User: This site mixes greasy and aromatic surface with acidic, basic and polar groups, so a binder must cover the first without leaving the charges unmatched. The target is carcinoembryonic antigen-related cell adhesion molecule 5-like from Clarias magur, possibly one domain of it, and the binder is an 88-residue minibinder.
Target sequence: MDYSITDGPENVRVVAAPMGPSYSGSNLTLTCSADSSPAAEFQWAMNGAELSEMGQELRLSNIQSSHSGNYTCMAHNKQSLRYATSESISITVLAVKG
Starting binder: MSEEEKLRRLMFKANLEFQKIYEELSDEYEEDEDKIAKAFSERNPGFNVERLYIKGDKLIKEVSFKLPNGKPVYMIMSLKLKKKKKKQ

Modelled complex:
């Protein structure tokens, strides 16, 4: 049983969907994952400020330039009381030009 | 209000402080891990810096915080190191 108490979170990472440029008014989902036993809980920050959204997905709707920034996810193993953070992912919201 | 939420926020805040300190103190030529750890401890008196070391291209910071009931909570933070110039 020794490894199950101390396993993770490790390899905390974020991916964005859809991939590619983010345009004003569109939707964007960031997904966080980690190797953790038991499964990690996740929370989100933007530009060093805590977001109210929790869980594996951060869904951003009708995005604007104010959503541009550096996003991170923090994973939490509640059993071991261990925390680990992702590297930041940079999101830039572009205006649509006519 | 919940103990879990207070701890989550505390740990998140600590991670952000570490990044700020690194950006403030990082040198073009070298890292000073002891200086970074000292600054973190001065700004975050409830935390104990257990280990601070370089692994590959990352600075690893292991910190702990003791709950009122005496139980420790651990956080591992990693940060990608800035590229360094040679002094020569």
């Amino acid at each position: 049983m020794d490894y199950s108490i101390t396993d993770g979170p490790e390899n905390v990472r974020v991916v964005a969907a859809p991939m590619g440029p983010s345009y004003s008014g569109s939707n964007l989902t960031l997904t966080c994952s980690a190797d953790s036993s038991p499964a990690a809980e996740f929370q989100w920050a933007m530009n060093g400020a805590e977001l109210s959204e929790m869980g594996q997905e951060l869904r951003l709707s009708n995005i604007q330039s104010s959503h541009s920034g550096n996003y991170t996810c923090m994973a939490h193993n509640k059993q071991s009381l261990r925390y680990a953070t992702s590297e930041s992912i940079s999101i830039t919201v572009l205006a649509v030009k006519g | 209000m919940s103990e879990e939420e207070k701890l989550r926020r505390l740990m998140f805040k600590a991670n952000l402080e570490f990044q700020k300190i690194y950006e403030e103190l990082s040198d073009e030529y070298e890292e000073d891990e002891d200086k970074i750890a000292k600054a973190f401890s001065e700004r975050n008196p409830g935390f104990n810096v257990e280990r601070l070391y370089i692994k590959g291209d990352k600075l690893i910071k292991e910190v702990s915080f003791k709950l009122p009931n005496g139980k420790p909570v651990y956080m591992i933070m990693s940060l990608k190191l800035k590229k360094k110039k040679k002094k020569q």
Where on the target is the problem sharpest?

Advisor: The target's W44, M74 and Y83 offer the greasy surface, while its E50, R82 and E87 bring charge, and Q43, T85 and S88 can hydrogen-bond. Everything here, poses and binding verdicts alike, is computed: a model predicts each variant's complex and judges its interface, and nothing is measured.

User: The first trial makes two changes near the start of the binder's helix 1, E4D+R8Y. One shortens an acid; the other swaps a positive charge for an aromatic ring. What happens?

Advisor: The pair is predicted to bind more weakly, so the starting binder remains the working design. Neither version is placed confidently on the target, so there are no dependable contacts at 4 or 8 to explain the loss.

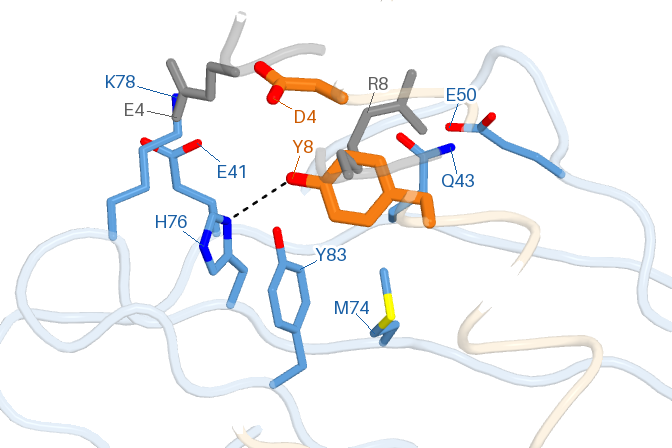
Close-up of E4D+R8Y, with old side chains gray, new ones orange and target residues, including E50, M74 and Y83, blue. Throughout, dashed lines are the polar contacts of just the one model drawn; the description keeps to bonds found in a majority of the models.

User: Now R8Q+F12N, also on helix 1. Both new side chains are polar and uncharged, and F12 loses its ring. How does that fare?

Advisor: It is a poorer predicted binder, and neither change is kept. Again the model settles on no clear pose before or after. Losing a large greasy side chain at 12 may hurt, but no contact confirms it.

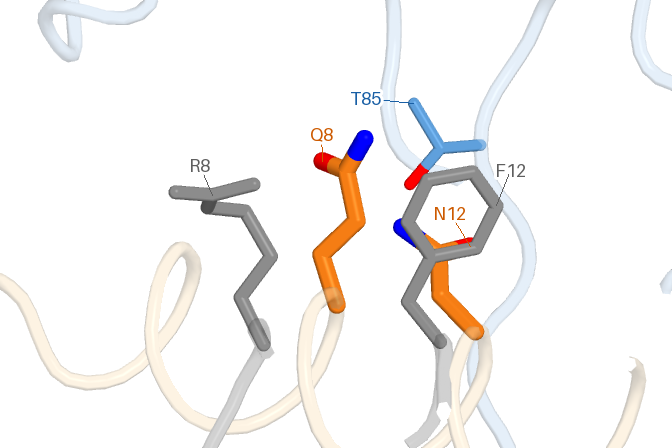
Close-up of R8Q+F12N, with the old binder laid onto the new pose and the target's T85 drawn.

User: What about M11L alone? It trades one greasy helix 1 side chain for another, branched and without sulfur.

Advisor: This brings a large predicted gain, and L11 joins the working design. The binder now has a confident pose, with L11 against the target's M74 and Y83; M11 had no dependable contacts. Leucine's compact, greasy shape probably suits that pocket.

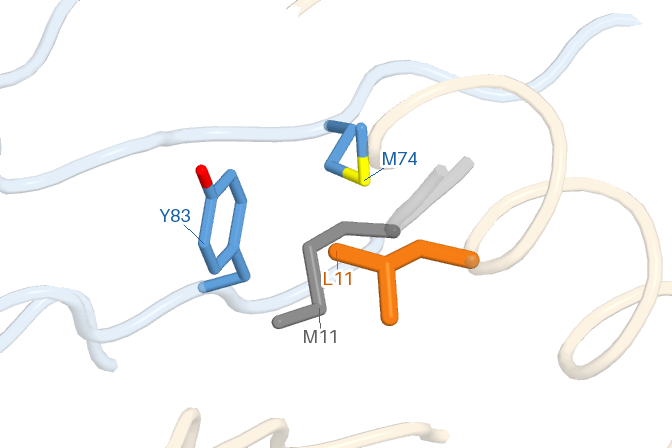
Close-up of M11L beside the target's M74 and Y83.

User: With L11 in place, the next trial moves to strand 3 of the binder: M75F+I76T. One change adds a ring, the other makes a greasy side chain smaller and more polar. Better or worse?

Advisor: Better: the pair is plainly more likely to bind, by the model, and both changes are carried forward. M75 already touches the target's Y83 and T85, and F75 reaches A84 too. Residue 76 keeps its backbone hydrogen bonds with Y83 and T85 and its contact with A84. So little changes that the contacts don't explain the gain, or show which change earns it.

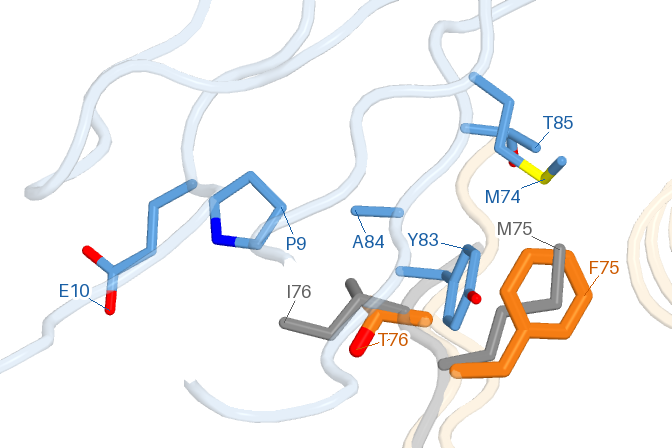
Close-up of M75F+I76T near the target's Y83, A84 and T85.

User: Next comes L16A+F75L, one change on helix 1 and one on strand 3. Both shrink a greasy side chain. Does the smaller size matter?

Advisor: Not noticeably: the predicted binding is about the same, and the working design keeps L16 and F75. L16 rests against the target's N47 and G48, whereas A16 only grazes G48. L75 still covers Y83 but gives up A84 and T85. Y83 may be the contact that counts most at 75, though a paired trial could hide opposing effects.

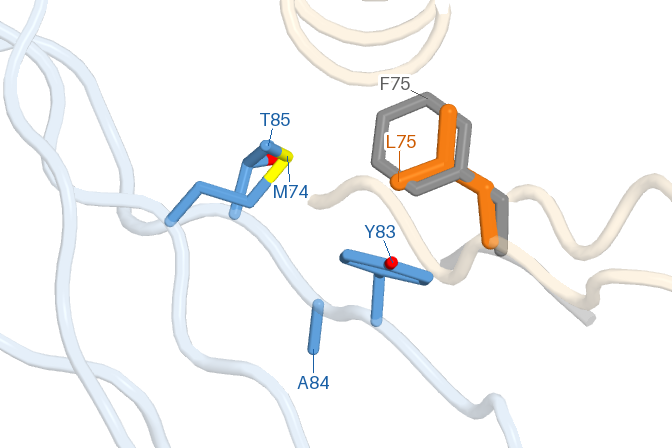
Close-up of F75L, with the target's M74, Y83, A84 and T85 drawn.

User: Then R8K+L79E. The helix change keeps a positive charge, while the strand 3 change puts an acid in place of a greasy residue. What does the model say?

Advisor: The pair is much less likely to bind, by the model, and is dropped. R8 pairs its charge with the target's E50 and also touches Q43 and M74; K8 keeps only Q43. L79 brushes the target's E87, and E79 has no lasting contact. Poorer charge matching may be to blame, but the two changes can't be separated.

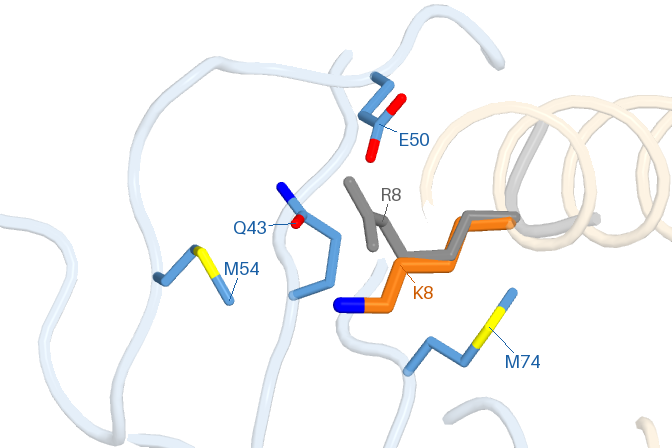
Close-up of R8K, with the target's Q43, E50, M54 and M74 drawn.

User: How about F75M+S78T, both on strand 3? The first gives up a ring but stays greasy; the second adds a methyl group.

Advisor: Together they are predicted to be harmless, with no clear gain, so neither is adopted. M75 holds Y83 but loses A84 and T85, much as L75 does. T78 keeps the same light touches on the target's T85, S86 and E87. Elsewhere, the binder's Q19 gains a hydrogen bond to S88, while its E5 comes close to the like-charged E50. A flexible, greasy side chain at 75 seems able to cover Y83 without a ring.

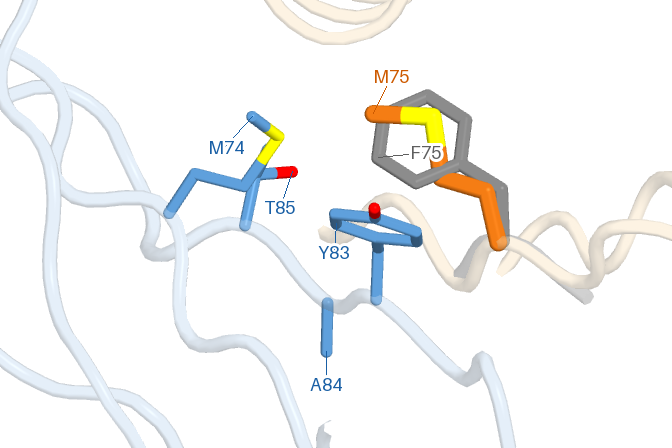
Close-up of F75M, with the target's M74, Y83, A84 and T85 drawn.

User: Back on helix 1, R8M+F12L removes a charge and a ring. Is the site content with plain greasy side chains?

Advisor: Apparently not: a large predicted loss follows, and the working design stands. M8 touches Q43, M74 and Y83 but cannot pair with E50, a role the binder's R9 takes over. L12 keeps A45, E50 and M74 but loses Q43 and W44. The binder's N15 also loses its hydrogen bond to T85. Leucine's smaller, ringless surface may cover W44 poorly, though R8M could share the blame.

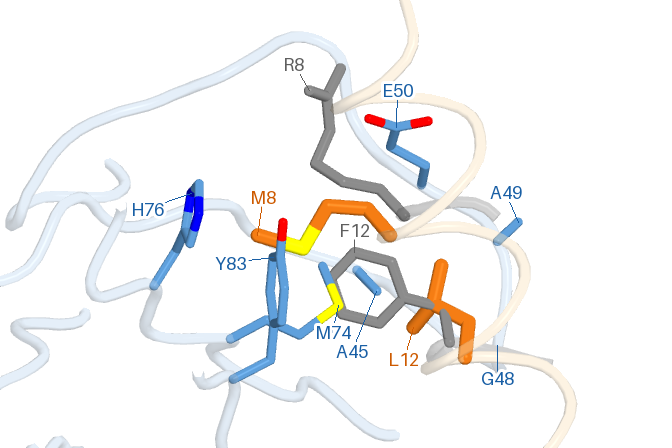
Close-up of R8M+F12L near the target's A45, E50, M74 and Y83.

User: K80D is a single change on strand 3, reversing a charge. What does it do?

Advisor: It is predicted to be very harmful and is not kept. K80 only skims the target's E87. D80 sits against it and gains a hydrogen bond to it through its own backbone, yet the two acids are now close together. The binder's K58 also loses its packing against E87, while its E62 pairs with the target's R82. Repulsion between D80 and E87 probably outweighs the new contacts.

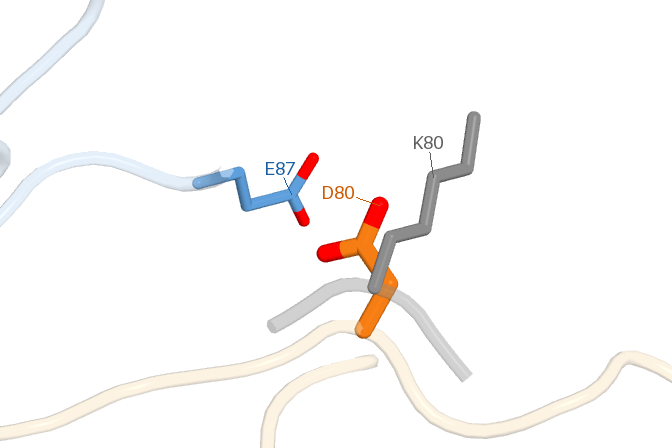
Close-up of K80D beside the target's E87.

User: Next is N15S+V73P, a shorter polar side chain on helix 1 and a proline in strand 3. What is the verdict?

Advisor: The pair is a far poorer predicted binder, so N15 and V73 stay. N15 hydrogen-bonds to the target's T85 and V73 lies against Y83; in the variant, neither position has a confident pose. Proline lacks the backbone N-H that strands use for pairing, which may contribute, but this trial can't isolate it.

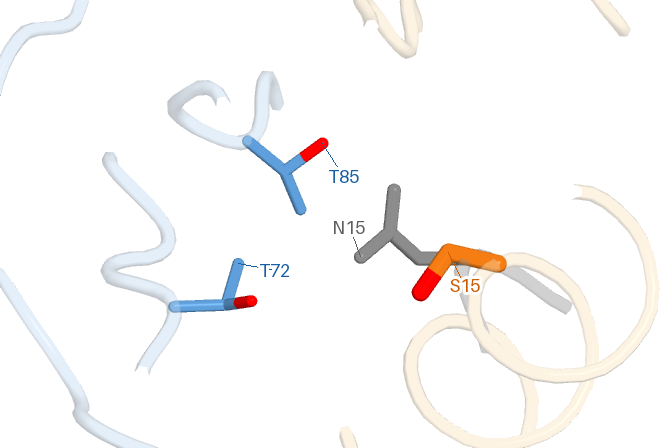
Close-up of N15S, laid onto the earlier design's pose, with the target's T72 and T85 drawn.

User: And L11Y+F12Y? Two neighbors on helix 1 become tyrosines, large and aromatic but each with a hydroxyl.

Advisor: The model expects much weaker binding, and both changes are rejected. L11's contacts with M74 and Y83 go, as do F12's with Q43, W44, A45, E50 and M74, because the pose is no longer confident. Added bulk and polarity may suit these greasy contacts badly, though which tyrosine does more harm is unknown.

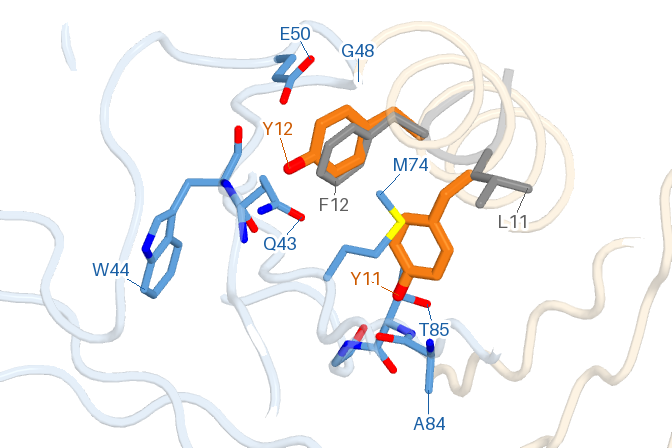
Close-up of L11Y+F12Y, laid onto the earlier design's pose, with target residues including W44, E50 and M74 drawn.

User: T76R puts a long, positively charged side chain on strand 3. Does the target have a use for it?

Advisor: It finds partners, yet it is predicted to bind far more weakly, so T76 remains. R76 keeps the backbone hydrogen bonds with Y83 and T85 and the contact with A84. Its side chain adds a salt bridge with the target's E10 and a hydrogen bond to the backbone of P9. The binder's F75 loses A84, but that also happens in the harmless trials at 75. The contacts don't account for this loss.

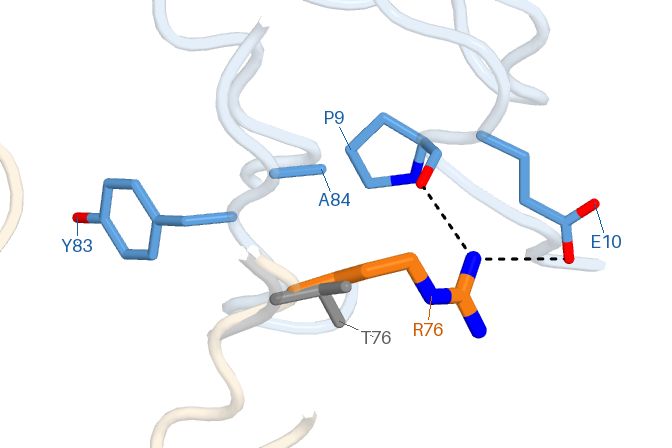
Close-up of T76R near the target's P9, E10, Y83 and A84.

User: What of F12L+F75K, which removes two rings and adds a charge?

Advisor: A large loss is predicted, and the working design is unchanged. F12 loses its contacts around W44 and M74, and F75 loses Y83, A84 and T85, as the pose becomes uncertain. Since leucine and methionine are tolerated at 75 in paired trials, lysine's charge is a plausible problem there, but F12L is present too.

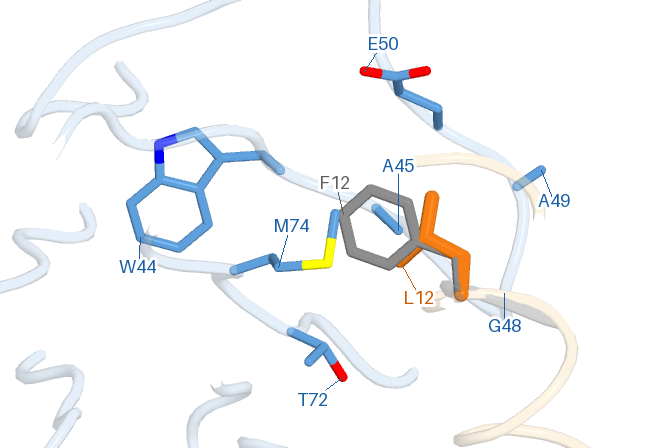
Close-up of F12L, laid onto the earlier design's pose, with target residues including W44, A45 and M74 drawn.

User: N15T now tests position 15 by itself, swapping asparagine's amide for a hydroxyl and a methyl. Does that do?

Advisor: No, it is much less likely to bind, by the model, and N15 is retained. The hydrogen bond to T85 and the contact around it vanish along with the confident pose. Threonine can hydrogen-bond too, but without the amide it probably cannot replace asparagine here.

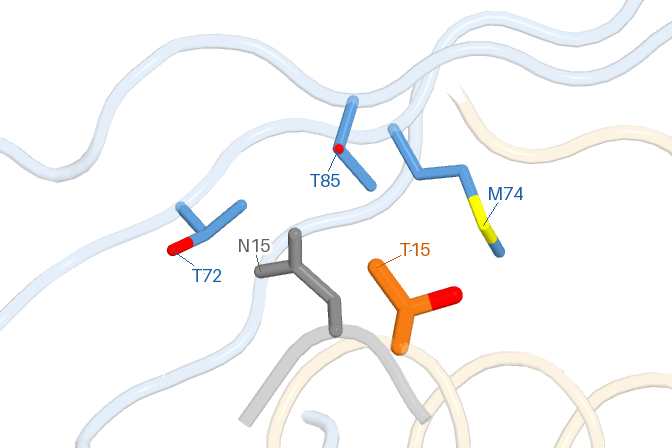
Close-up of N15T, laid onto the earlier design's pose, with the target's T72, M74 and T85 drawn.

User: Q19E+P72I gives helix 1 a negative charge and replaces a strand 3 proline with a greasy residue. How does it compare?

Advisor: It is a plainly better predicted binder, and both changes enter the working design. Q19 just touches the target's S88, while E19 hydrogen-bonds to it. Residue 72 merely grazes L81 either way. The new hydrogen bond may help, but Q19 forms one in the F75M+S78T trial without a gain, so the credit stays unassigned.

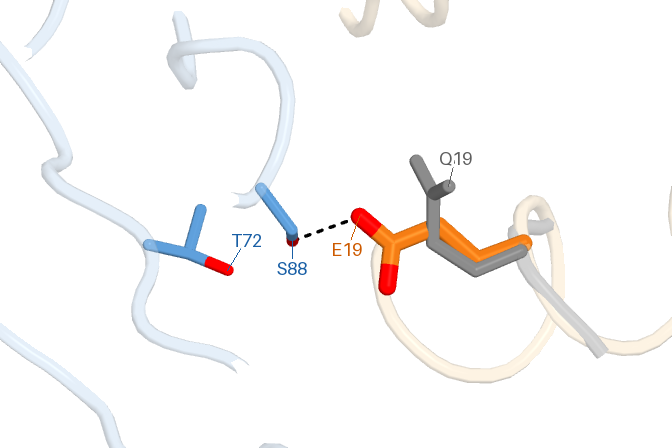
Close-up of Q19E, with the target's T72 and S88 drawn.

User: Finally for this stretch of the chain, K84P places a proline in a loop. Does it matter?

Advisor: Yes, it is predicted to be harmful, and K84 stays. Neither side chain has a steady contact with the target, so the interface offers no explanation.

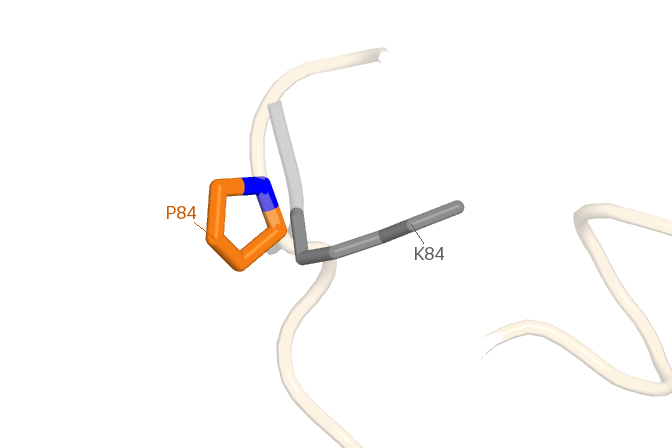
Close-up of K84P, with no target residue near enough to draw.

User: Which design comes out best, then?

Advisor: The best is the working design with M11L, M75F, I76T, Q19E and P72I, predicted to bind far more tightly than the starting binder.
Final binder: MSEEEKLRRLLFKANLEFEKIYEELSDEYEEDEDKIAKAFSERNPGFNVERLYIKGDKLIKEVSFKLPNGKIVYFTMSLKLKKKKKKQ

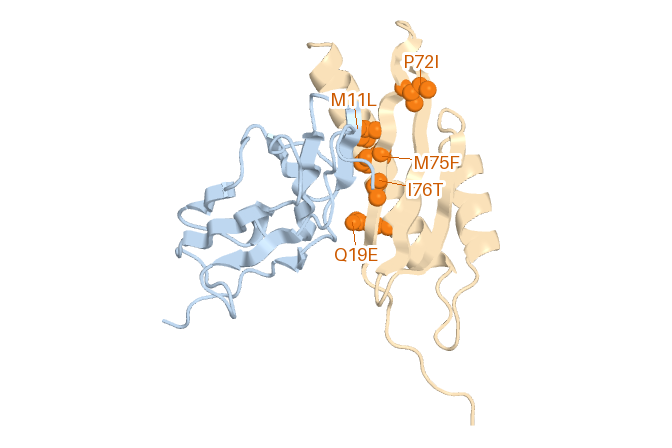
The whole final complex, with the target pale blue, the binder pale orange and the side chains that differ from the start shown as orange spheres.

User: So what does this target want from a binder?

Advisor: The predictions favor a helix that presents leucine at 11 to M74 and Y83, and phenylalanine at 12 to W44 and M74. M11L earns its gain alone; the evidence for F12 comes only from paired changes. Asparagine at 15 looks particularly demanding, since N15T alone is costly. Arginine at 8 suits E50, though its replacements were never tested singly.

On strand 3, the backbone at 74 and 76 pairs with the target's L81, Y83 and T85. Position 75 wants a greasy side chain over Y83, not necessarily a ring. Threonine serves at 76, where arginine is predicted to be costly despite its new partners. Around E87, positive charge such as K58's fits, and an acid at 80 is best avoided. Proline at 73 is suspect, and at 84 it is unfavorable for reasons the contacts don't show. Glutamate at 19 and isoleucine at 72 are favored as a pair, with their separate contributions unknown.